# Design review: a helical minibinder for ribosomal protein bS6

The target was bS6 from Actinomycetota, a protein of the small subunit of the bacterial ribosome.

Target sequence: MRHYELMVILDPSLDERTVAPSLENFLNVIRNDGGSVEKVDVWGRRRLAYEIDKQAEGIYVVLDLNSEPASVKELDRQLNLNETVLRTKVLRRVVEPRKAARVARAAAKAKNRPEASV

The starting design was a 72-residue minibinder with two helices: SEEALEAREERLDNRIDSINRMLRYVRSELRDHRAAGAPSSVIRGFENEIAQLESILAQVQSELAAVDAALQ

Predicted complex (target, then binder):
């Protein structure tokens, strides 16, 4: 299992409240192969760096996945067949030093730990 | 209050995480489009987005540092 981030950019005409539910069927590709969906984070409407299908905006969604490489590739393939998906990008999730530092600071405040670097 | 500062710290940390995730996406896109020989207008679009995100990141990081100092 590897940690992935999957950025999905959707048609800006969609209702943002329906985005996460509409992705659930796609995410079963990950779950059915023994992976897990750690987070579905709808960031909302944002400008694109360039136009896609004459759209200047898109709805950005970040998916945190724990998956086999083949499973995330299949999910990506299925998403790109969907007409409402403008773009996807699969990235290996990097260890999050800032997130780890935040957890360490919270633990340090509970235990009064000295010299936490942030 | 200390509780309010801690909540603000958490929100700022989460915002930094989101900005860094977007930067990784945009930098990856820029790299791929450069390799593909994309037009300069597309490349400039990605470069502008990176510069904007880096500016916002610096602001949020400075604000987080002030909140952390206030929690001392």
């Amino acid at each position: 299992m590897r940690h992935y981030e999957l950025m999905v950019i959707l048609d800006p005409s969609l209702d943002e409240r329906t985005v996460a539910p509409s992705l659930e069927n796609f995410l079963n590709v990950i779950r059915n192969d023994g992976g897990s969906v750690e987070k579905v984070d709808v960031w909302g409407r944002r400008r694109l760096a360039y136009e896609i299908d004459k759209q200047a905006e898109g709805i950005y969604v970040v998916l945190d996945l724990n998956s086999e490489p083949a499973s995330v590739k299949e999910l990506d393939r299925q998403l790109n067949l969907n007409e409402t998906v403008l773009r996807t990008k699969v990235l290996r999730r990097v260890v999050e030093p800032r997130k780890a530092a935040r957890v360490a600071r919270a633990a340090a405040k509970a235990k009064n730990r000295p010299e936490a670097s942030v | 209050s200390e509780e309010a500062l801690e909540a603000r710290e958490e929100r700022l940390d989460n915002r930094i995480d989101s900005i860094n995730r977007m930067l990784r996406y945009v930098r990856s896109e820029l790299r791929d489009h450069r390799a593909a020989g994309a037009p300069s207008s597309v490349i400039r679009g990605f470069e502008n987005e990176i510069a904007q995100l880096e500016s916002i990141l610096a602001q949020v990081q400075s604000e987080l540092a002030a909140v952390d100092a206030a929690l001392q």

The site spanned a sheet, its neighbouring loops and a basic helix. The target's strands presented nonpolar and aromatic side chains, including Met7, Ile9, Trp43, Tyr60 and Val62, alongside acidic Glu5 and Asp64 and basic Arg87 and Lys89. One target loop carried Leu48, Ala49 and Tyr50, while another led through Glu96 to the helix bearing Arg98, Lys99, Arg102, Arg105 and Lys109.

All structures and binding effects described here were computed, and would need confirming by experiment. Each variant made one change to the template, meaning the best design up to that point, and was judged against it.

## His33Met

Replacing His33 in the binder's first helix with methionine left predicted binding about the same. The histidine had rested against the target's Tyr50 and formed a hydrogen bond with it. Methionine kept the packing without the bond, which suggested that the bond added little, or that nonpolar contact made up for it. The starting design remained the template.

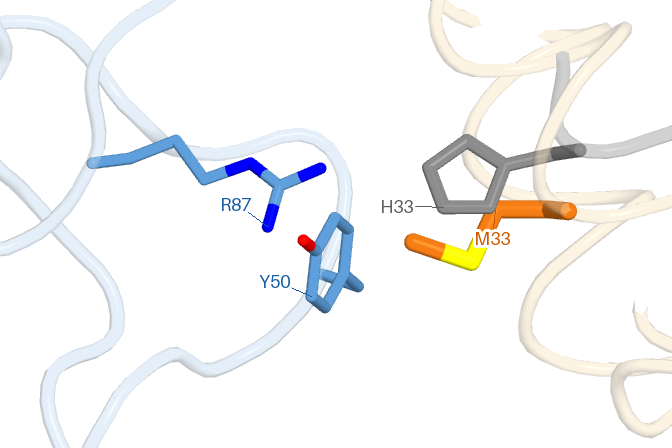
His33Met near target Tyr50 and Arg87, with the old side chain in gray, the new one in orange and the target's residues in blue. Throughout, dashed lines are the polar contacts of just the one model drawn; the text follows the consensus of the predictions, so the two can differ.

## Asp32Tyr

Asp32Tyr, one position earlier on helix 1, brought a predicted loss and was set aside. The aspartate had formed a salt bridge with target Lys89, which a neutral, bulky ring could not reproduce. That was a plausible cause, but the variant could not be placed reliably on the target, so the tyrosine's contacts were unknown.

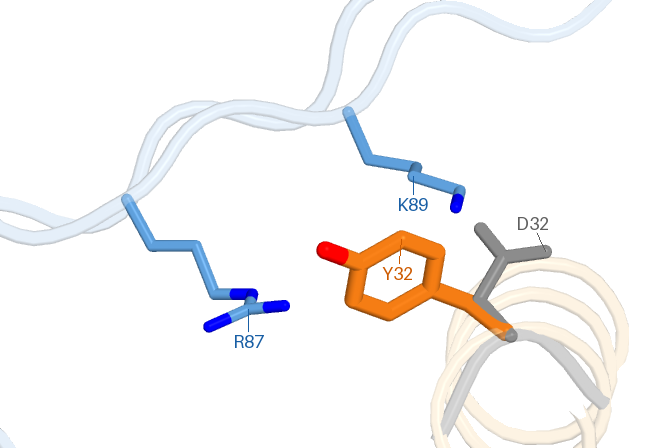
Asp32Tyr with target Arg87 and Lys89, the variant superposed on the template's pose.

## Glu49Lys

A large predicted gain followed Glu49Lys, a charge reversal on the binder's second helix. Both side chains only grazed target Arg47 and Ala49, and elsewhere binder Met22 lost its contact with target Met7. These contacts did not explain the result, and simple charge pairing would have favored glutamate beside an arginine. The variant became the template.

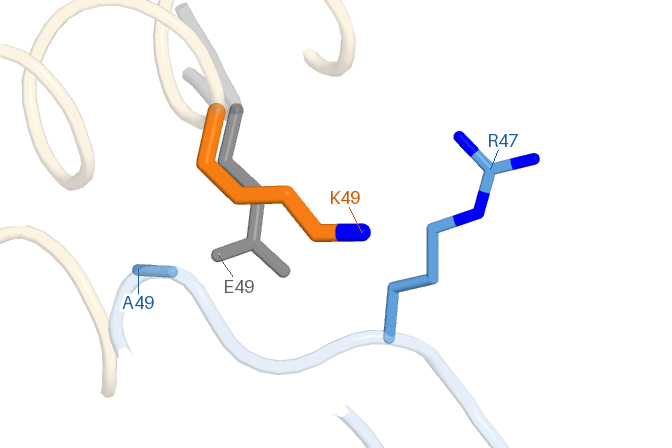
Glu49Lys beside target Arg47 and Ala49.

## Ser18Gly

Ser18Gly on helix 1 made no appreciable difference to predicted binding. Serine had lain against the target's Trp43, whereas glycine, lacking a side chain, hardly reached the ring. The serine's contact therefore appeared to contribute little. The template kept Ser18.

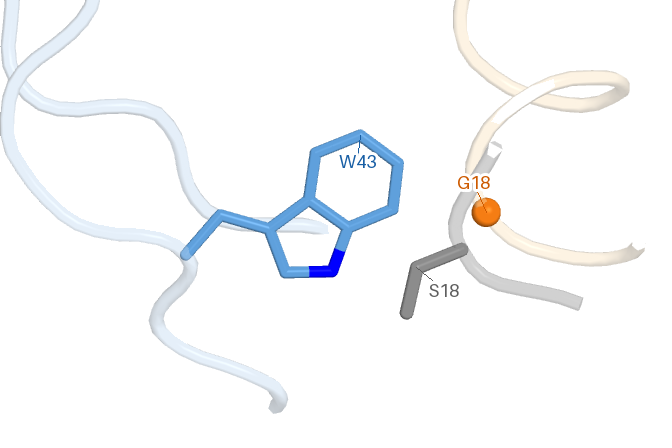
Ser18Gly next to target Trp43.

## Met22Val

Changing Met22 to valine, a turn further along helix 1, caused a large predicted loss. Methionine had packed against target Trp43 and Tyr60, aromatic rings well suited to its flexible, sulfur-containing chain. No dependable placement emerged for the variant. Valine is shorter, branches close to the backbone and favors helices less, so it may have failed to reach the rings or unsettled the helix. Met22 stayed.

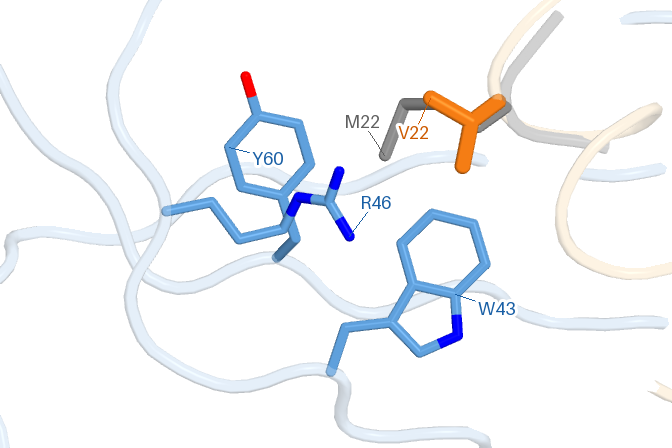
Met22Val with target Trp43, Arg46 and Tyr60.

## Ser18Phe

Ser18Phe produced a predicted loss and was not kept. The phenylalanine preserved serine's contact with target Trp43 and added one with Arg46, so touching more of the target did not make a better design. Since glycine had been tolerated here, a reasonable inference was that this position accommodated small side chains more easily than a large ring.

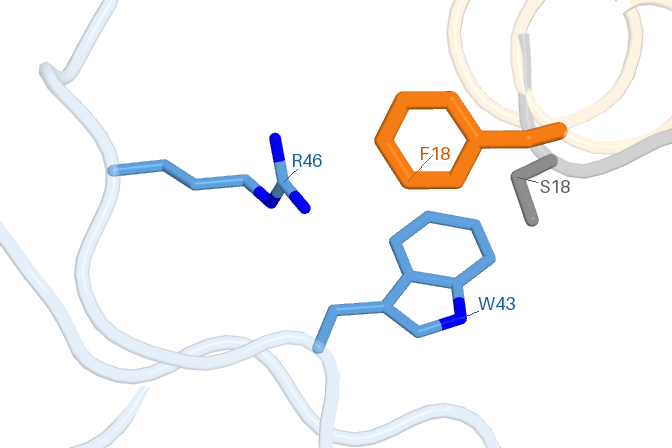
Ser18Phe with target Trp43 and Arg46.

## Arg21Asn

With Arg21Asn on helix 1, the predicted loss was large. The arginine had formed salt bridges with target Glu5 and Asp64 while lying against Glu5, Trp43 and Val62, although it also sat near the like charge of Arg93. The variant's binding geometry was too uncertain to interpret. Short, neutral asparagine probably could supply neither the charge pairing nor the long packing surface, and the template retained Arg21.

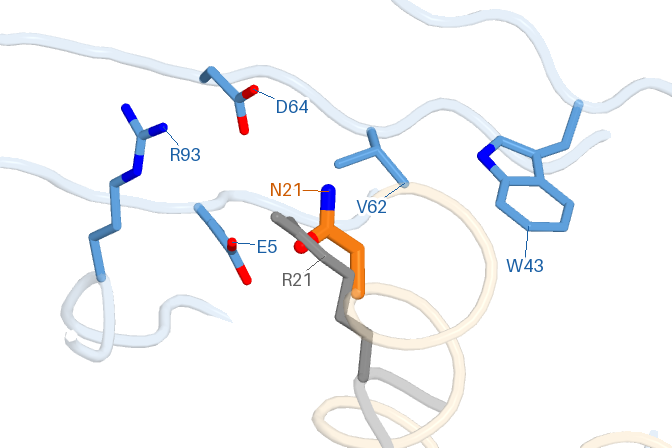
Arg21Asn among target Glu5, Trp43, Val62, Asp64 and Arg93.

## Tyr25Phe

Tyr25Phe, which removed a hydroxyl group from helix 1, gave neither a predicted gain nor a loss. Tyrosine had contacted target Met7, Ile9 and Lys89. Phenylalanine kept Met7 and Lys89, left Ile9, and reached Glu5, Leu6, Val62 and Leu91. Meanwhile, binder Glu29 lost its salt bridge to target Lys89, which may have offset the broader packing. Tyr25 was retained.

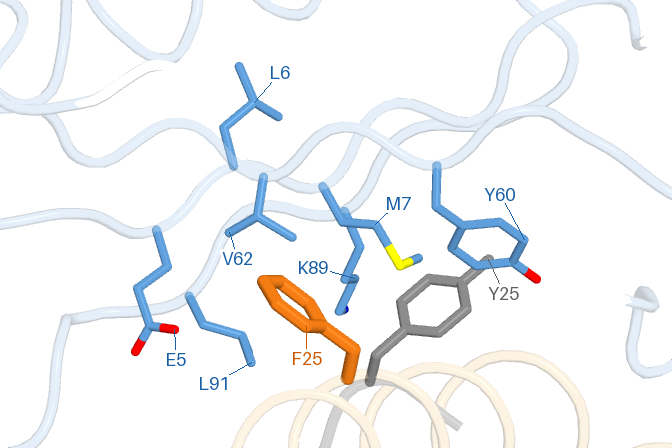
Tyr25Phe with target Glu5, Leu6, Met7, Tyr60, Val62, Lys89 and Leu91.

## Asp13Trp

Predicted binding held steady when Asp13 on helix 1 became tryptophan. Aspartate had packed against target Arg102 and paired with its charge, while tryptophan leaned on Arg98 instead. Binder Glu9 also lost contact with target Arg102, and binder Asp68 lost its salt bridge to Arg98. The basic helix seemed to accept alternative sets of contacts, but the change was not carried forward.

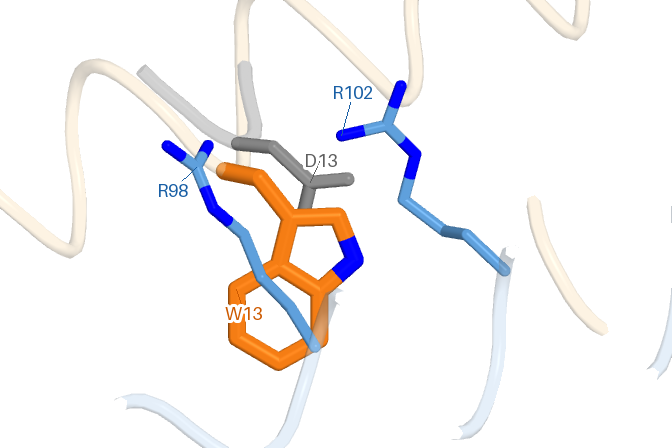
Asp13Trp near target Arg98 and Arg102.

## His33Met on the Lys49 template

His33Met, now made alongside Lys49, was again neutral in the prediction. As before, methionine stayed against target Tyr50 and gave up histidine's hydrogen bond. Agreement across both backgrounds supported the view that this bond was replaceable. The template was unchanged.

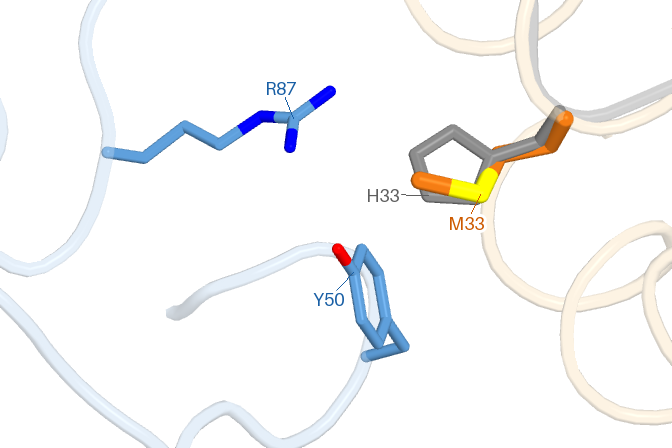
His33Met beside target Tyr50 and Arg87.

## Lys49Met

Lys49Met on helix 2 yielded a predicted gain. Where lysine had only brushed target Arg47 and Ala49, methionine settled against Leu48 and Ala49. An uncharged, flexible chain probably suited these nonpolar loop residues better, enough to outweigh the disappearance of the salt bridge between binder Glu29 and target Arg87. Met49 entered the template.

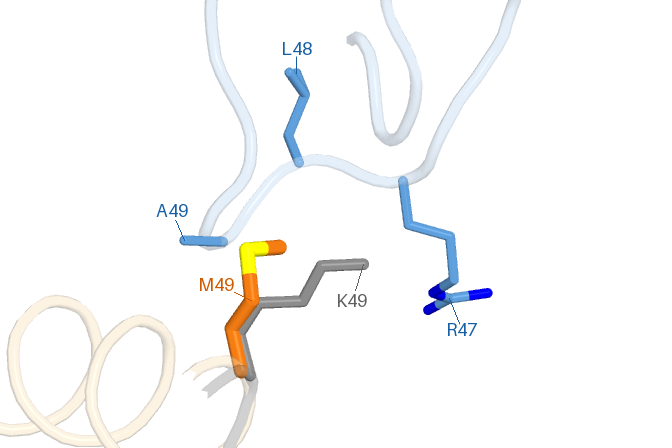
Lys49Met with target Arg47, Leu48 and Ala49.

## Glu29Lys

Reversing a charge on helix 1 with Glu29Lys led to a predicted loss. Glutamate had lain along target Lys89 and formed a salt bridge with it. The new lysine found no lasting partner, and the binder sat differently on the target. Turning attraction to Lys89 into repulsion was a likely reason, and Glu29 was kept.

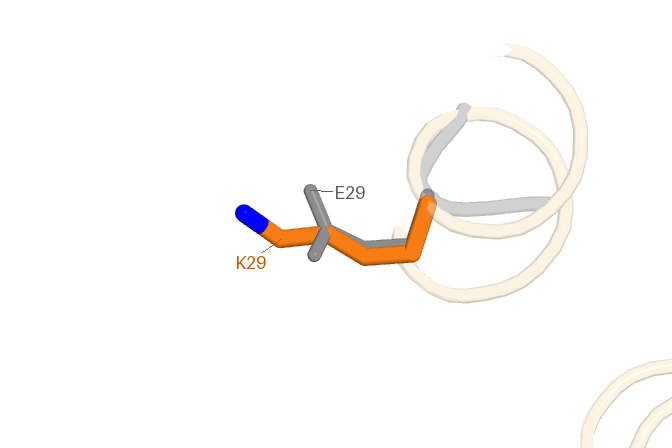
Glu29Lys, with the template binder superposed on the variant's pose.

## Asn20Tyr

The Asn20Tyr variant came out level with the template in predicted binding. On helix 1, asparagine had touched target Glu96 and hydrogen-bonded to it, whereas tyrosine made no persistent contact. Binder Glu9, Asn14 and Asp17 also lost interactions with target Arg98, Lys99 and Glu96, respectively. These polar contacts apparently counted for little, and the change was not adopted.

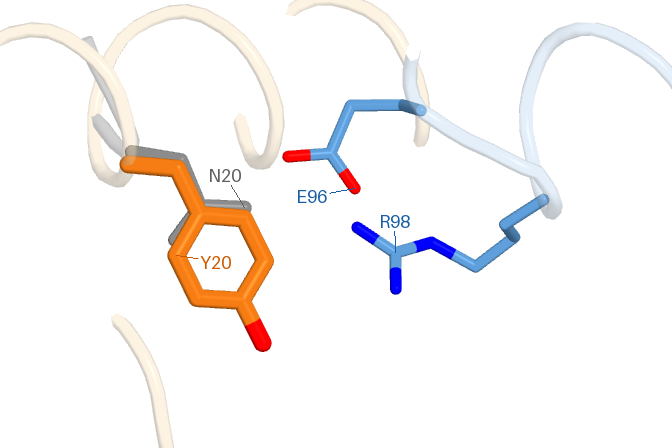
Asn20Tyr near target Glu96 and Arg98.

## Val26Asn

Val26Asn on helix 1 resulted in a predicted gain. Valine had made no consistent contact with the target, and asparagine only skimmed its Ala49. Binder Met49 shifted its packing from target Leu48 to Arg47, and binder Ser28 lost a hydrogen bond to target Lys89. The benefit may have come indirectly from this rearrangement, since the asparagine's own contact did not account for it. Asn26 joined Met49 in the template.

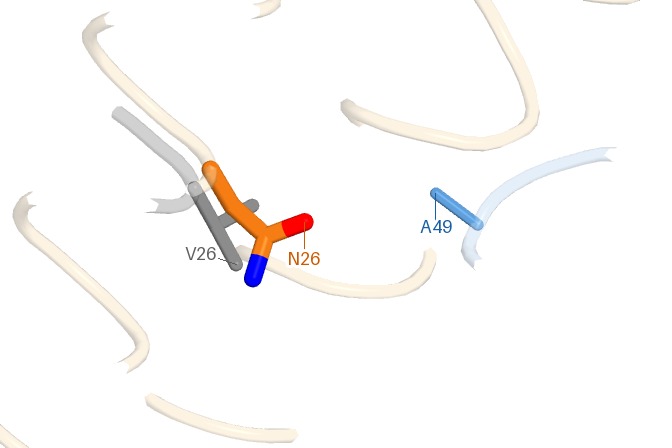
Val26Asn beside target Ala49.

## Phe46Thr

A predicted loss came with Phe46Thr on helix 2. The phenylalanine ring had covered target Ala49 and Tyr50, while the smaller, more polar threonine held no stable contact and the binder adopted a different placement. The ring probably helped to seat helix 2 on this loop. Phe46 remained.

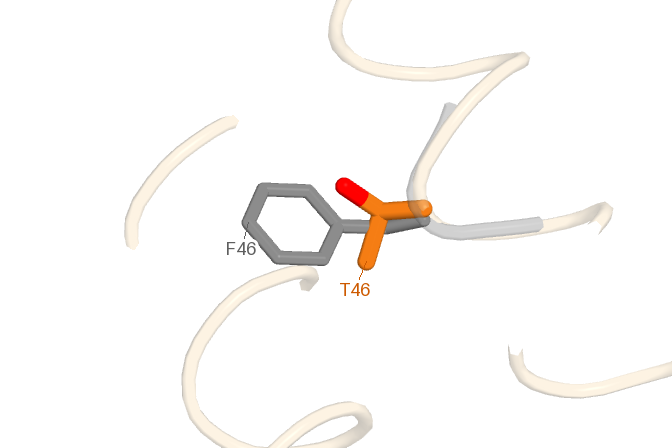
Phe46Thr, with the template binder overlaid on the variant's pose.

## Asn14Asp

Asn14Asp on helix 1 left the prediction essentially unchanged. A hydrogen bond to target Lys99 gave way to salt bridges with Lys99 and Arg102, and binder Asp17 came into contact with Lys99 too. However, binder Glu6 lost its salt bridge to target Lys109. The exchanges may have cancelled, or the new charge pairs may have been worth little in competition with water. The template kept Asn14.

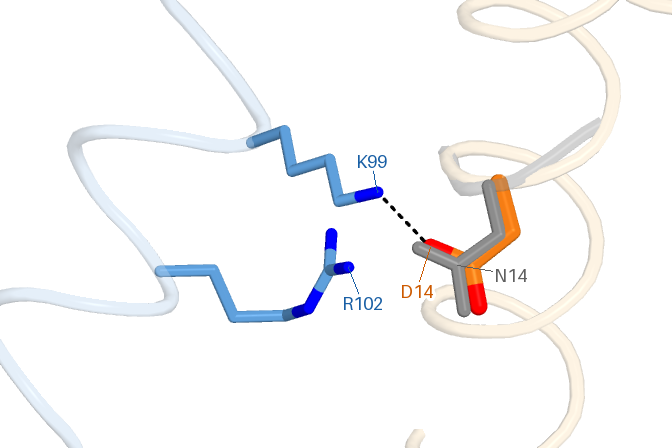
Asn14Asp with target Lys99 and Arg102.

## Leu64Arg

Leu64Arg, toward the end of helix 2, registered a predicted loss and was dropped. Leucine had rested against target Arg98, but arginine made no sustained contact, and binder Asp13 stopped packing against target Arg102. The change removed a nonpolar surface and put a positive charge near the target's basic helix, and either could have been responsible.

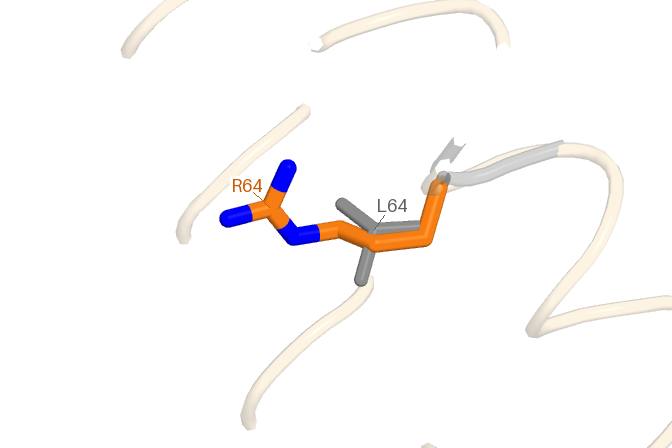
Leu64Arg, with the template binder aligned to the variant's pose.

## The resulting design

The best design overall carried Val26Asn/Glu49Met, with position 49 having passed through lysine. It showed a large predicted gain over the starting design, and its interface was modelled with confidence.

Final sequence: SEEALEAREERLDNRIDSINRMLRYNRSELRDHRAAGAPSSVIRGFENMIAQLESILAQVQSELAAVDAALQ

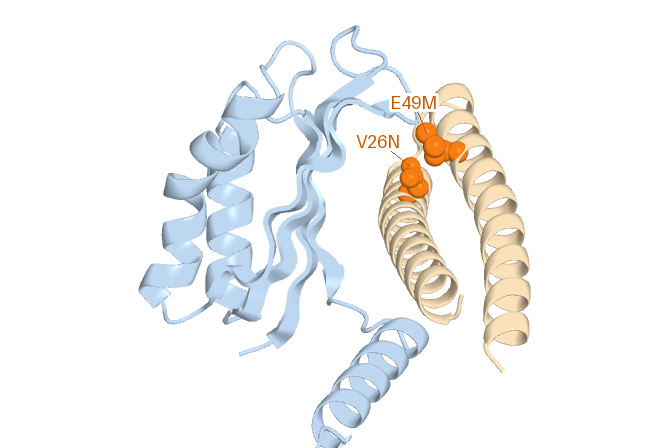
The whole final complex, with the target in pale blue, the binder in pale orange and the side chains that differ from the start, Asn26 and Met49, as orange spheres.

## What the predictions favored for this target

Over the sheet, the predictions favored long side chains in the middle of helix 1. Binder Arg21 paired with target Glu5 and Asp64, and binder Met22 lay against target Trp43 and Tyr60. Shorter replacements at these positions gave the largest predicted losses. Nearby, binder position 25 accepted tyrosine or phenylalanine, and position 18 did best with a small residue. Acidic side chains at binder positions 29 and 32 suited target Lys89.

At the target loop around Ala49 and Tyr50, the preference was for sizeable nonpolar side chains on helix 2: phenylalanine at 46, and methionine ahead of lysine and well ahead of glutamate at 49. On helix 1, asparagine was favored over valine at 26 for unclear reasons, and position 33 took histidine or methionine. Toward the target's basic helix, binder positions 13, 14 and 20 tolerated the changes tried, while leucine was preferred to arginine at 64.

The predictions argued against shortening binder Arg21, Met22 or Phe46, placing a bulky ring at 18, giving up the acids facing target Lys89, restoring glutamate at 49, or introducing positive charge at 29 or 64.